User: The target is an XRE family transcriptional regulator from Chloroflexota.

Target sequence: MNSHLRILIAQKELRERRRLSVRVIAEESGASRSAIERLMNNTIREVPLDDLARLCVWLDCQPGDILRLEPLPEEPAR

Starting nanobody, numbered sequentially: EVQLVESGGGVVQPGGSLRLSCAASGFTSNNLQYYWYRQAAGIERELIASINSFGLKYYVDSVKGRFTISRDNSENTMYLQMNSLRAEDTGLYYCAARDTRISLPLAEEYWGQGTLVTVSS

Computed backbone of the complex, before any changes:
């Protein structure tokens, strides 16, 4: 299971032409900084469902857009 | 296919109000995230407000308290109410939308042609 949160954040930054630090993500989404950091670094073993839901509402996406079952590493950011 | 059509731009005195509309066509559902951008002469296009399919709103600091974004899903239309307009609000205002049914990074973006707002005295 891989997290694509970093990719989704990068695309939101590009679309909105603004930077989204972990602090800003937490303030705007209401998700915990810890969950955001672990999802950004792809170091998760569990994620609270409430944090995931808050990120999904803020990103306007589904959980499967963040958490993906892929046999290969996540796509490079660019 | 999705088309966005802006309306409501015009000339207004400082302190005045305008209401911009963005009508979306070619959709059968309310799965759009909408954006308003503006572009002043010689400056890059900037995001000023957005409203997502859950109704969550975002405003840049320079318009907070003066502008209100809203949407009417039954009419597939988004609005921007602009109050207390200032000279620095002059520019070309663009509506944009993202189809939230498509997983990122493959999401398509749709853009309108822009509507001109001039705040002058």
């Amino acid at each position: 299971m891989n997290s694509h949160l970093r990719i989704l954040i990068a695309q939101k930054e590009l679309r909105e032409r603004r930077r989204l630090s972990v602090r800003v993500i937490a303030e705007e989404s209401g998700a915990s900084r810890s969950a955001i950091e672990r999802l950004m670094n792809n170091t998760i073993r569990e994620v609270p469902l409430d944090d995931l839901a808050r990120l999904c509402v803020w990103l306007d996406c589904q959980p499967g857009d963040i958490l993906r079952l892929e046999p290969l590493p996540e796509e490079p950011a660019r | 296919e999705v088309q966005l059509v802006e309306s409501g731009g015009g000339v207004v005195q400082p302190g005045g109000s305008l209401r911009l509309s963005c009508a979306a066509s070619g959709f059968t559902s309310n799965n759009l995230q909408y954006y308003w951008y503006r572009q002043a002469a010689g400056i890059e296009r900037e995001l000023i407000a957005s409203i997502n399919s859950f109704g969550l709103k975002y405003y840049v600091d320079s318009v907070k308290g003066r502008f209100t974004i809203s949407r009417d899903n039954s009419e597939n239309t988004m609005y921007l109410q602009m109050n207390s307009l200032r000279a620095e609000d002059t520019g070309l205002y663009y509506c944009a939308a993202r189809d939230t049914r498509i997983s990122l990074p493959l999401a398509e973006e749709y853009w309108g042609q822009g509507t001109l707002v001039t705040v002058s005295s």

Expert: All structures and binding effects here are computed, and would need experiments to confirm them.

User: Trial 1 makes the binder edit P105->Q. What happens?

Expert: P105, in CDR3, only grazes target Q11. The calculation rates the variant about level with the starting design, which remains the template, the best design so far. Q105 merely brushes target R68, so the edit seems to trade one marginal contact for another.

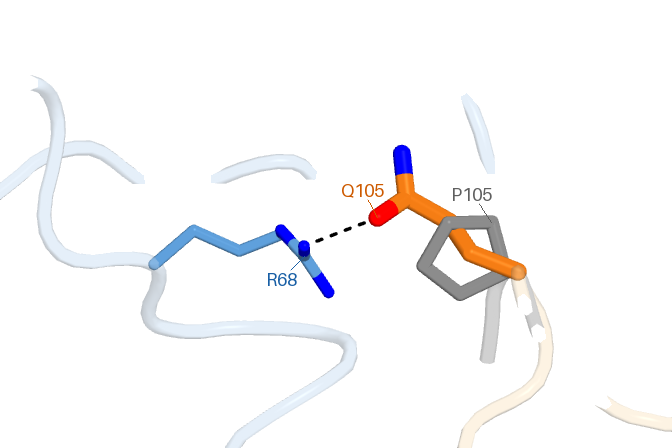
P105->Q near target R68, with the old binder overlaid on the new pose, the old side chain gray, the new one orange and target residues blue. These views use one predicted model apiece and draw its polar contacts as dashes; a bond that most other predictions lack is treated as absent in the text.

User: What about E109->Y in trial 2?

Expert: E109 in CDR3 lies against target R15 and forms a salt bridge with it. The edit underperforms in silico. Tyrosine still touches R15, but the bridge goes, as does binder Y35's packing there. The bulky ring may disturb its neighbors without making up for the lost charge pair.

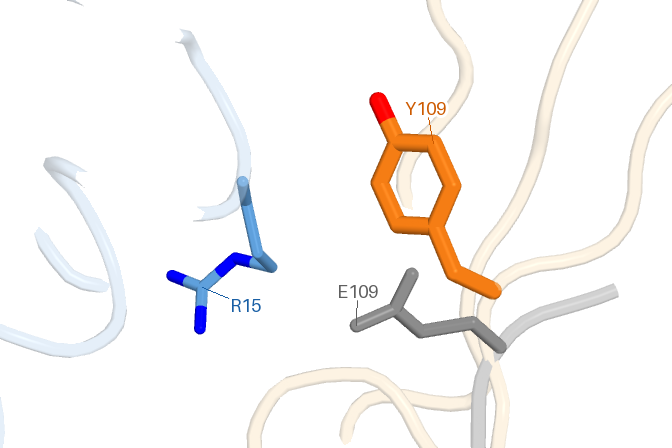
E109->Y beside target R15.

User: Trial 3 pairs Q33->K with S53->T.

Expert: Q33 in CDR1 skims target K12, E16, L59 and D60, while S53 in CDR2 hydrogen-bonds to D60 through backbone and side chain. The calculation disfavors the pair. K33 forms salt bridges with target E16 and D60 but sits near the positive K12, and T53 loses serine's bonds. Either the repulsion or the lost bonds could be responsible.

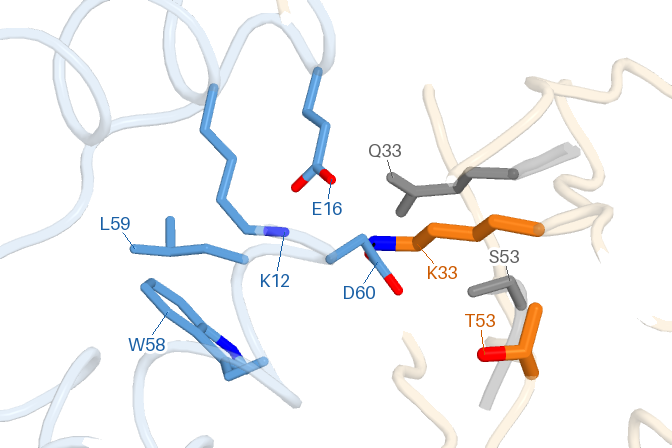
Q33->K and S53->T with target K12, E16 and D60.

User: How do R98->E and P105->Y fare in trial 4?

Expert: R98 in CDR3 hydrogen-bonds to the target backbone at L59 and D60, despite resting against the like-charged R15; P105 grazes target Q11. This variant underperforms the template in silico. E98 forms a salt bridge with R15, while Y105 meets target I7 and bonds to Q11 through its backbone. Arginine's hydrogen bonds may be worth more than these gains, though neither edit is isolated.

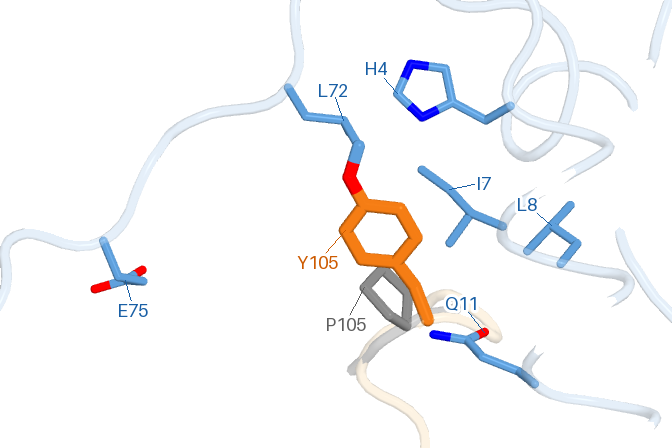
P105->Y with target H4, I7, L8 and Q11.

User: Trial 5 combines Y35->N, R98->L and L104->F.

Expert: Y35 in CDR1 bonds to target R15 and lies against it and E16, R98 holds the target backbone, and L104 in CDR3 touches target L8. The combination is strongly disfavored by the calculation. No reliable pose emerges, so new contacts are unknown. Altering several interface residues together may remove too much support.

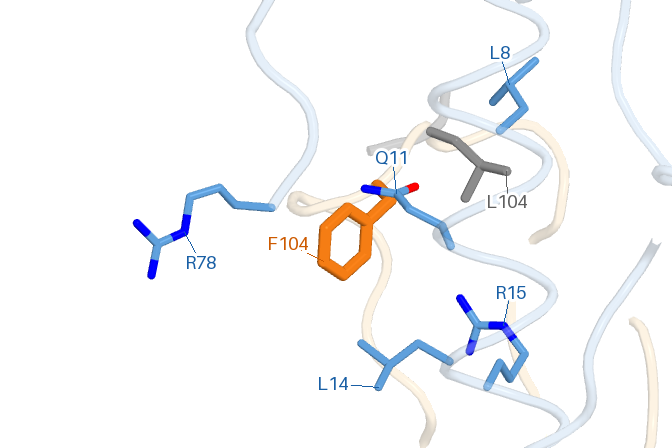
L104->F, overlaid on the earlier pose, near target L8, Q11, L14 and R15.

User: And S53->N alone, in trial 6?

Expert: S53 hydrogen-bonds to target D60. Asparagine underperforms by a wide margin in silico, and the binder cannot be placed with confidence. Since threonine also gives up those bonds, the site probably needs serine's small size and hydroxyl placement, beyond mere polarity.

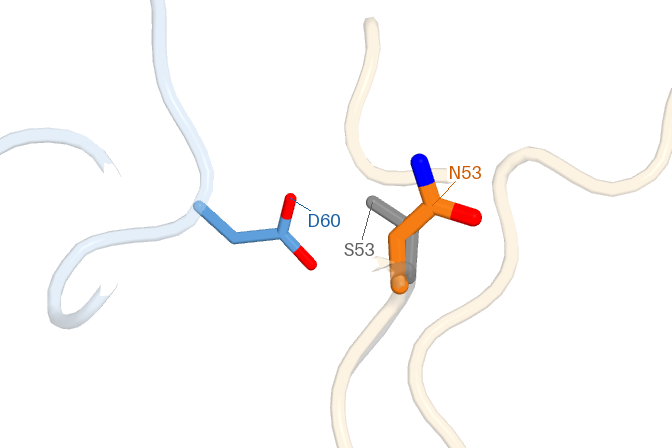
S53->N with target D60.

User: Trial 7 is N52->V.

Expert: N52 in CDR2 bonds to the backbone of target V57 and rests against D60. The calculation heavily disfavors valine and leaves the pose uncertain. A valine side chain cannot form hydrogen bonds, so the edit likely removes an anchor for this loop.

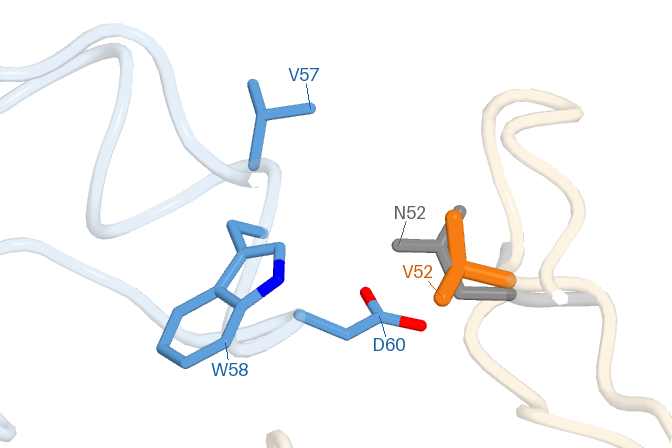
N52->V, overlaid on the earlier pose, with target V57, W58 and D60.

User: What comes of Y35->W, T100->L and E109->D in trial 8?

Expert: Y35 and E109 both engage target R15, Y35 also touches E16, and T100 in CDR3 leans on target D60. Together the edits underperform in silico. W35 hydrogen-bonds to E16 instead of R15, while L100 and D109 keep their predecessors' contacts. Binder R98 loses its bond to target L59, perhaps because the larger side chains displace it.

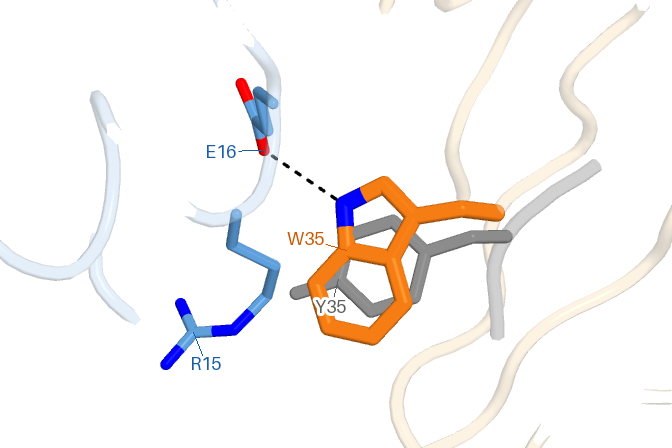
Y35->W with target R15 and E16.

User: Trial 9 brings F54->L, Y58->I and L104->V.

Expert: In CDR2, F54 covers target V57 and D60, and Y58 lies against target R18; L104 touches target L8. The set is sharply disfavored by the calculation, with no trustworthy pose. Each replacement is hydrophobic but smaller, suggesting that reach and shape matter at one or more of these sites.

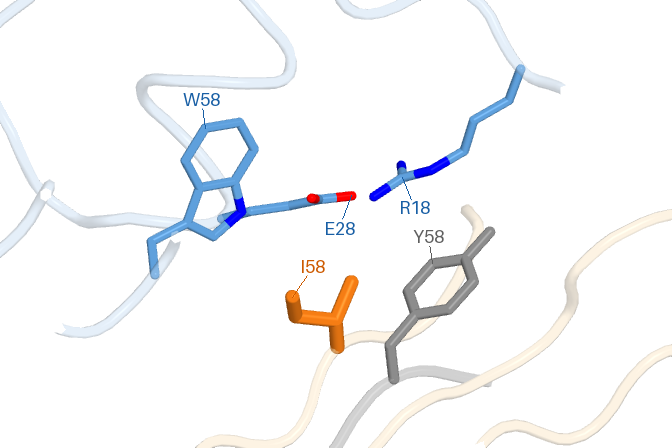
Y58->I with target R18, E28 and W58.

User: What about Q33->W with S103->H in trial 10?

Expert: Q33 has only glancing contacts, and S103 in CDR3 hydrogen-bonds to target D65. The result is essentially unchanged in silico. W33 settles against target L59 and D60, and H103 keeps the D65 bond while adding packing there and at C61. Binder R98 loses its bonds to the target backbone, which may cancel those gains. The template is still the starting design.

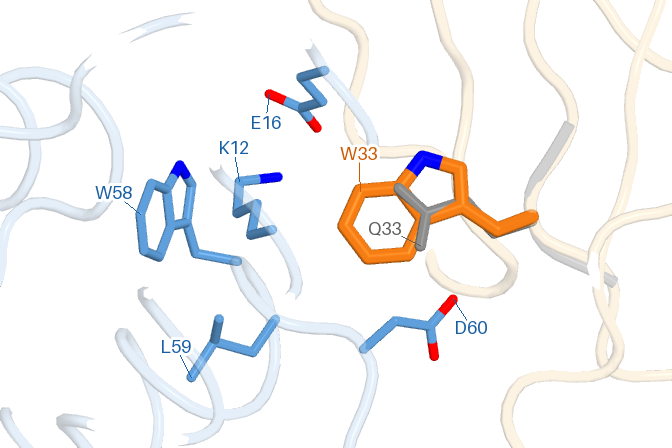
Q33->W with target K12, E16, L59 and D60.

User: Trial 11 is Q33->Y.

Expert: Q33 again only skims target K12, E16, L59 and D60. Tyrosine is favored by the calculation and enters the template. Y33 hydrogen-bonds to K12 and rests on D60, and binder L104 gains contact with target D65. The ring probably fills spare room while its hydroxyl reaches K12, without lysine's repulsion or the loss of R98's bonds seen in trials 3 and 10.

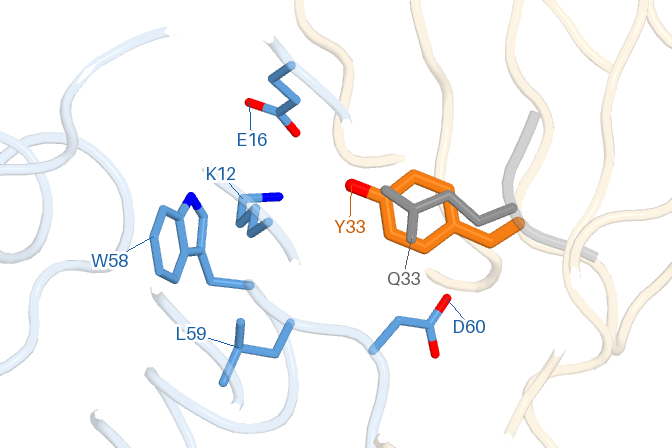
Q33->Y with target K12, E16, L59 and D60.

User: How do S103->R, L106->E and E109->D do in trial 12?

Expert: In this template's CDR3, S103 only brushes target D65, L106 has no steady partner, and E109 pairs with target R15. The variant outperforms in silico, and all three edits carry forward. R103 bonds to the backbone of target G64 and lies against R68, E106 forms a salt bridge with R68, and D109 keeps the R15 bridge. The wider CDR3 grip plausibly helps, with E106 perhaps easing repulsion between R103 and R68.

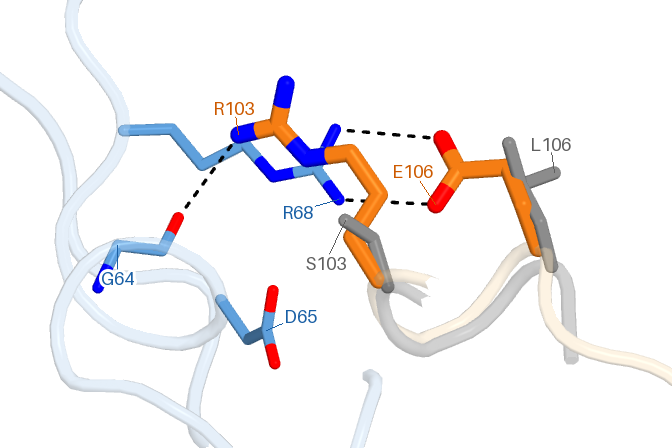
S103->R and L106->E with target G64, D65 and R68.

User: Trial 13 pairs F54->M with L104->H.

Expert: F54 covers target V57 and D60. L104 now nestles against target L8, C61 and D65, with a backbone bond to R68. In silico, the pair underperforms badly. M54 retains only V57, and H104 has no lasting target contact. Losing leucine's hydrophobic fit is a likely cause, though the missing ring at 54 may contribute.

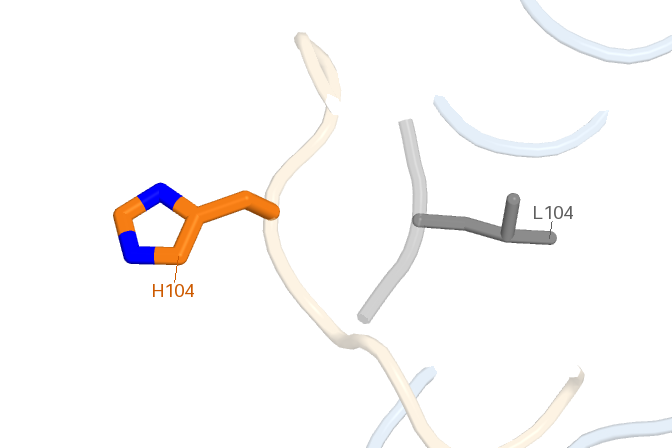
L104->H, with the old binder overlaid on the new pose and no target residue close enough to draw.

User: And F54->Y with D109->L in trial 14?

Expert: F54 sits on target V57 and D60, and D109 forms a salt bridge with target R15. The calculation favors this pair, making it the template. Y54 keeps the ring's contacts, and L109 lies against R15. Binder Y37 now bonds to R15's backbone instead of its side chain, and the backbones of binder A107 and L104 gain bonds to target R15 and D65, respectively. Packing and hydrogen bonds apparently can replace the salt bridge, although neither edit can be credited alone.

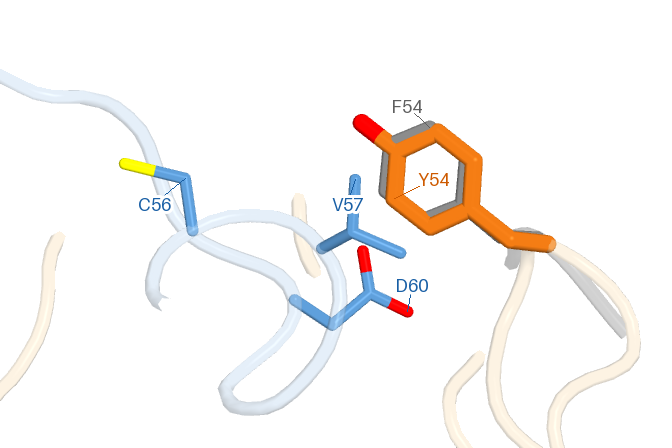
F54->Y with target C56, V57 and D60.

User: Trial 15 is T100->F.

Expert: T100 leans on target D60. Phenylalanine is strongly disfavored by the calculation. It touches target C61 and Q62 as well as D60, but binder P105 loses target I7 and L8, and binder A107 loses its R15 bond. The large ring may lever the rest of CDR3 out of place.

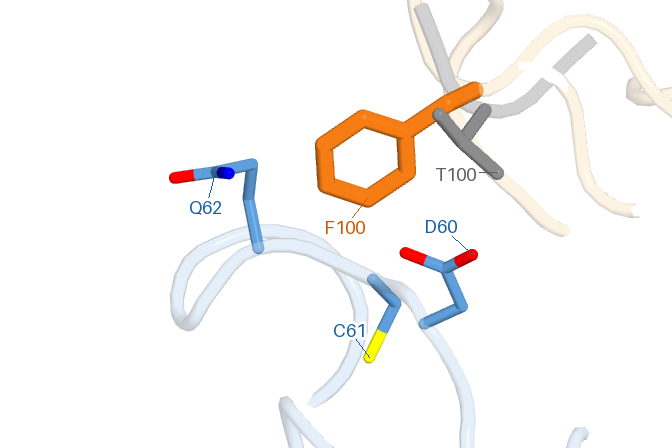
T100->F with target D60, C61 and Q62.

User: What do R98->N, R103->N and P105->E do in trial 16?

Expert: R98 bonds to target L59 and D60, and R103 to G64, with a salt bridge to D65. P105 rests on target I7 and L8, its backbone bonded to Q11. The variant greatly underperforms in silico. N98 lies against target R15, which N103 hardly reaches. E105 keeps I7 and L8 and adds target H4 and R68, but binder L104 loses its backbone bonds. Losing the arginines' anchoring probably outweighs the additions.

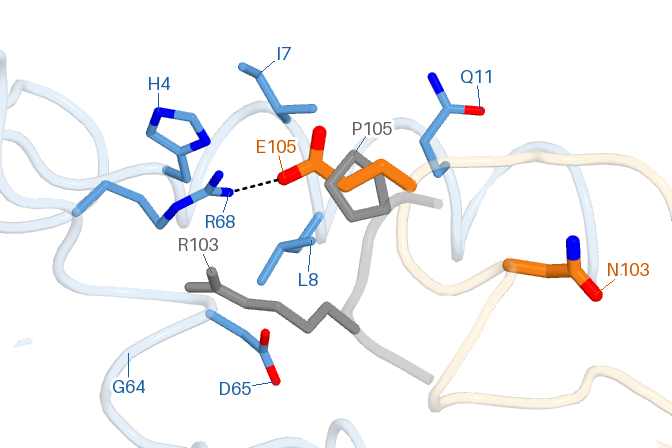
P105->E and R103->N with target H4, I7, L8, G64, D65 and R68.

User: Trial 17 applies R103->S and L109->E.

Expert: R103 engages target G64 and D65, and L109 lies against target R15. Restoring these starting residues is disfavored by the calculation. E109 regains the R15 salt bridge, but S103 scarcely reaches D65, and binder Y37 loses its bond to R15's backbone. The bridge seems insufficient to repay those losses.

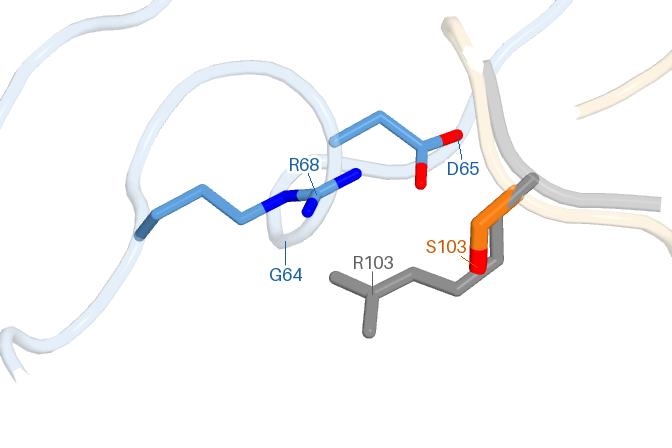
R103->S with target G64, D65 and R68.

User: What about Y58->D and L104->S in trial 18?

Expert: Y58 rests on target R18 and E28. L104 touches target L8 and C61, with backbone bonds to D65 and R68. The pair underperforms severely in silico. D58 forms a salt bridge with R18 but approaches the negative E28, S104 only grazes target Q11, and binder P105 loses I7 and L8. Charge repulsion and a loosened hydrophobic patch could both contribute.

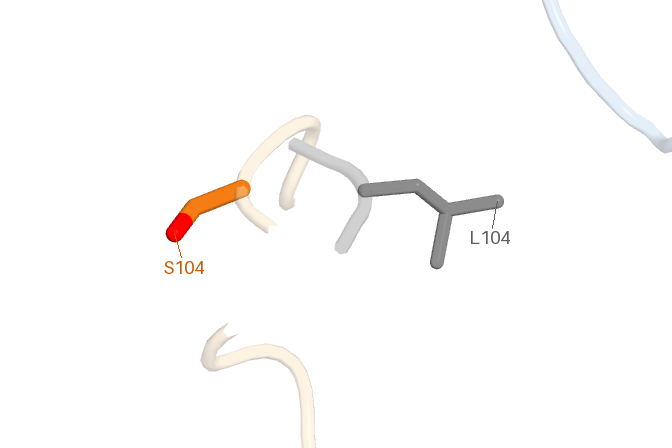
L104->S, with the old binder overlaid on the new pose and no target residue near enough to show.

User: Which design is best overall?

Expert: The template from trial 14, which far outperforms the start in silico and has a confidently predicted interface. Its net edits are Q33->Y, F54->Y, S103->R, L106->E and E109->L.

Final sequence: EVQLVESGGGVVQPGGSLRLSCAASGFTSNNLYYYWYRQAAGIERELIASINSYGLKYYVDSVKGRFTISRDNSENTMYLQMNSLRAEDTGLYYCAARDTRIRLPEAELYWGQGTLVTVSS

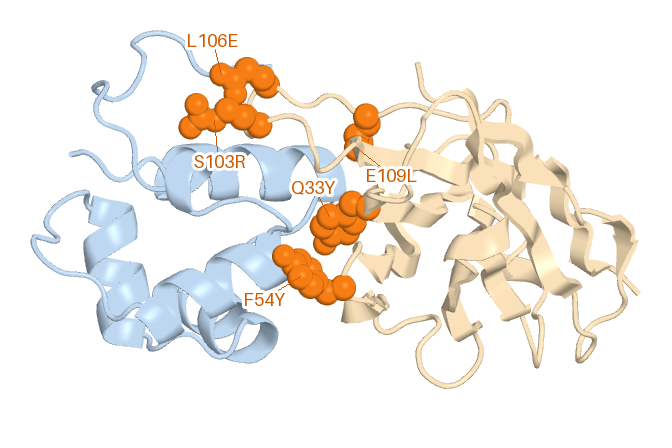
The whole final complex, with the target pale blue, the binder pale orange and side chains that differ from the start as orange spheres.

User: What does this target want from a binder?

Expert: The predictions favor precise hydrogen bonding around target V57 to D60. Single edits give the clearest evidence: keep binder N52 and the small S53, put tyrosine at 33 to reach target K12, and keep a compact residue such as threonine at 100.

Combined edits suggest the rest. The favored binder has an aromatic ring at 54 over target V57, tyrosine at 58 against target R18, and arginine at 98 reaching the target backbone. Its hydrophobic L104 and P105 cover the patch formed by target I7, L8 and C61, while its R103 and E106 complement target D65 and R68. Near target R15, leucine at binder 109 can stand in for an acid when neighboring hydrogen bonds support it.

The predictions argue against bulky rings at 100 or 109 and against replacing L104, since every variant that does so fares far worse, though always alongside other edits. They also discourage trading established hydrogen bonds to the target backbone for a new salt bridge.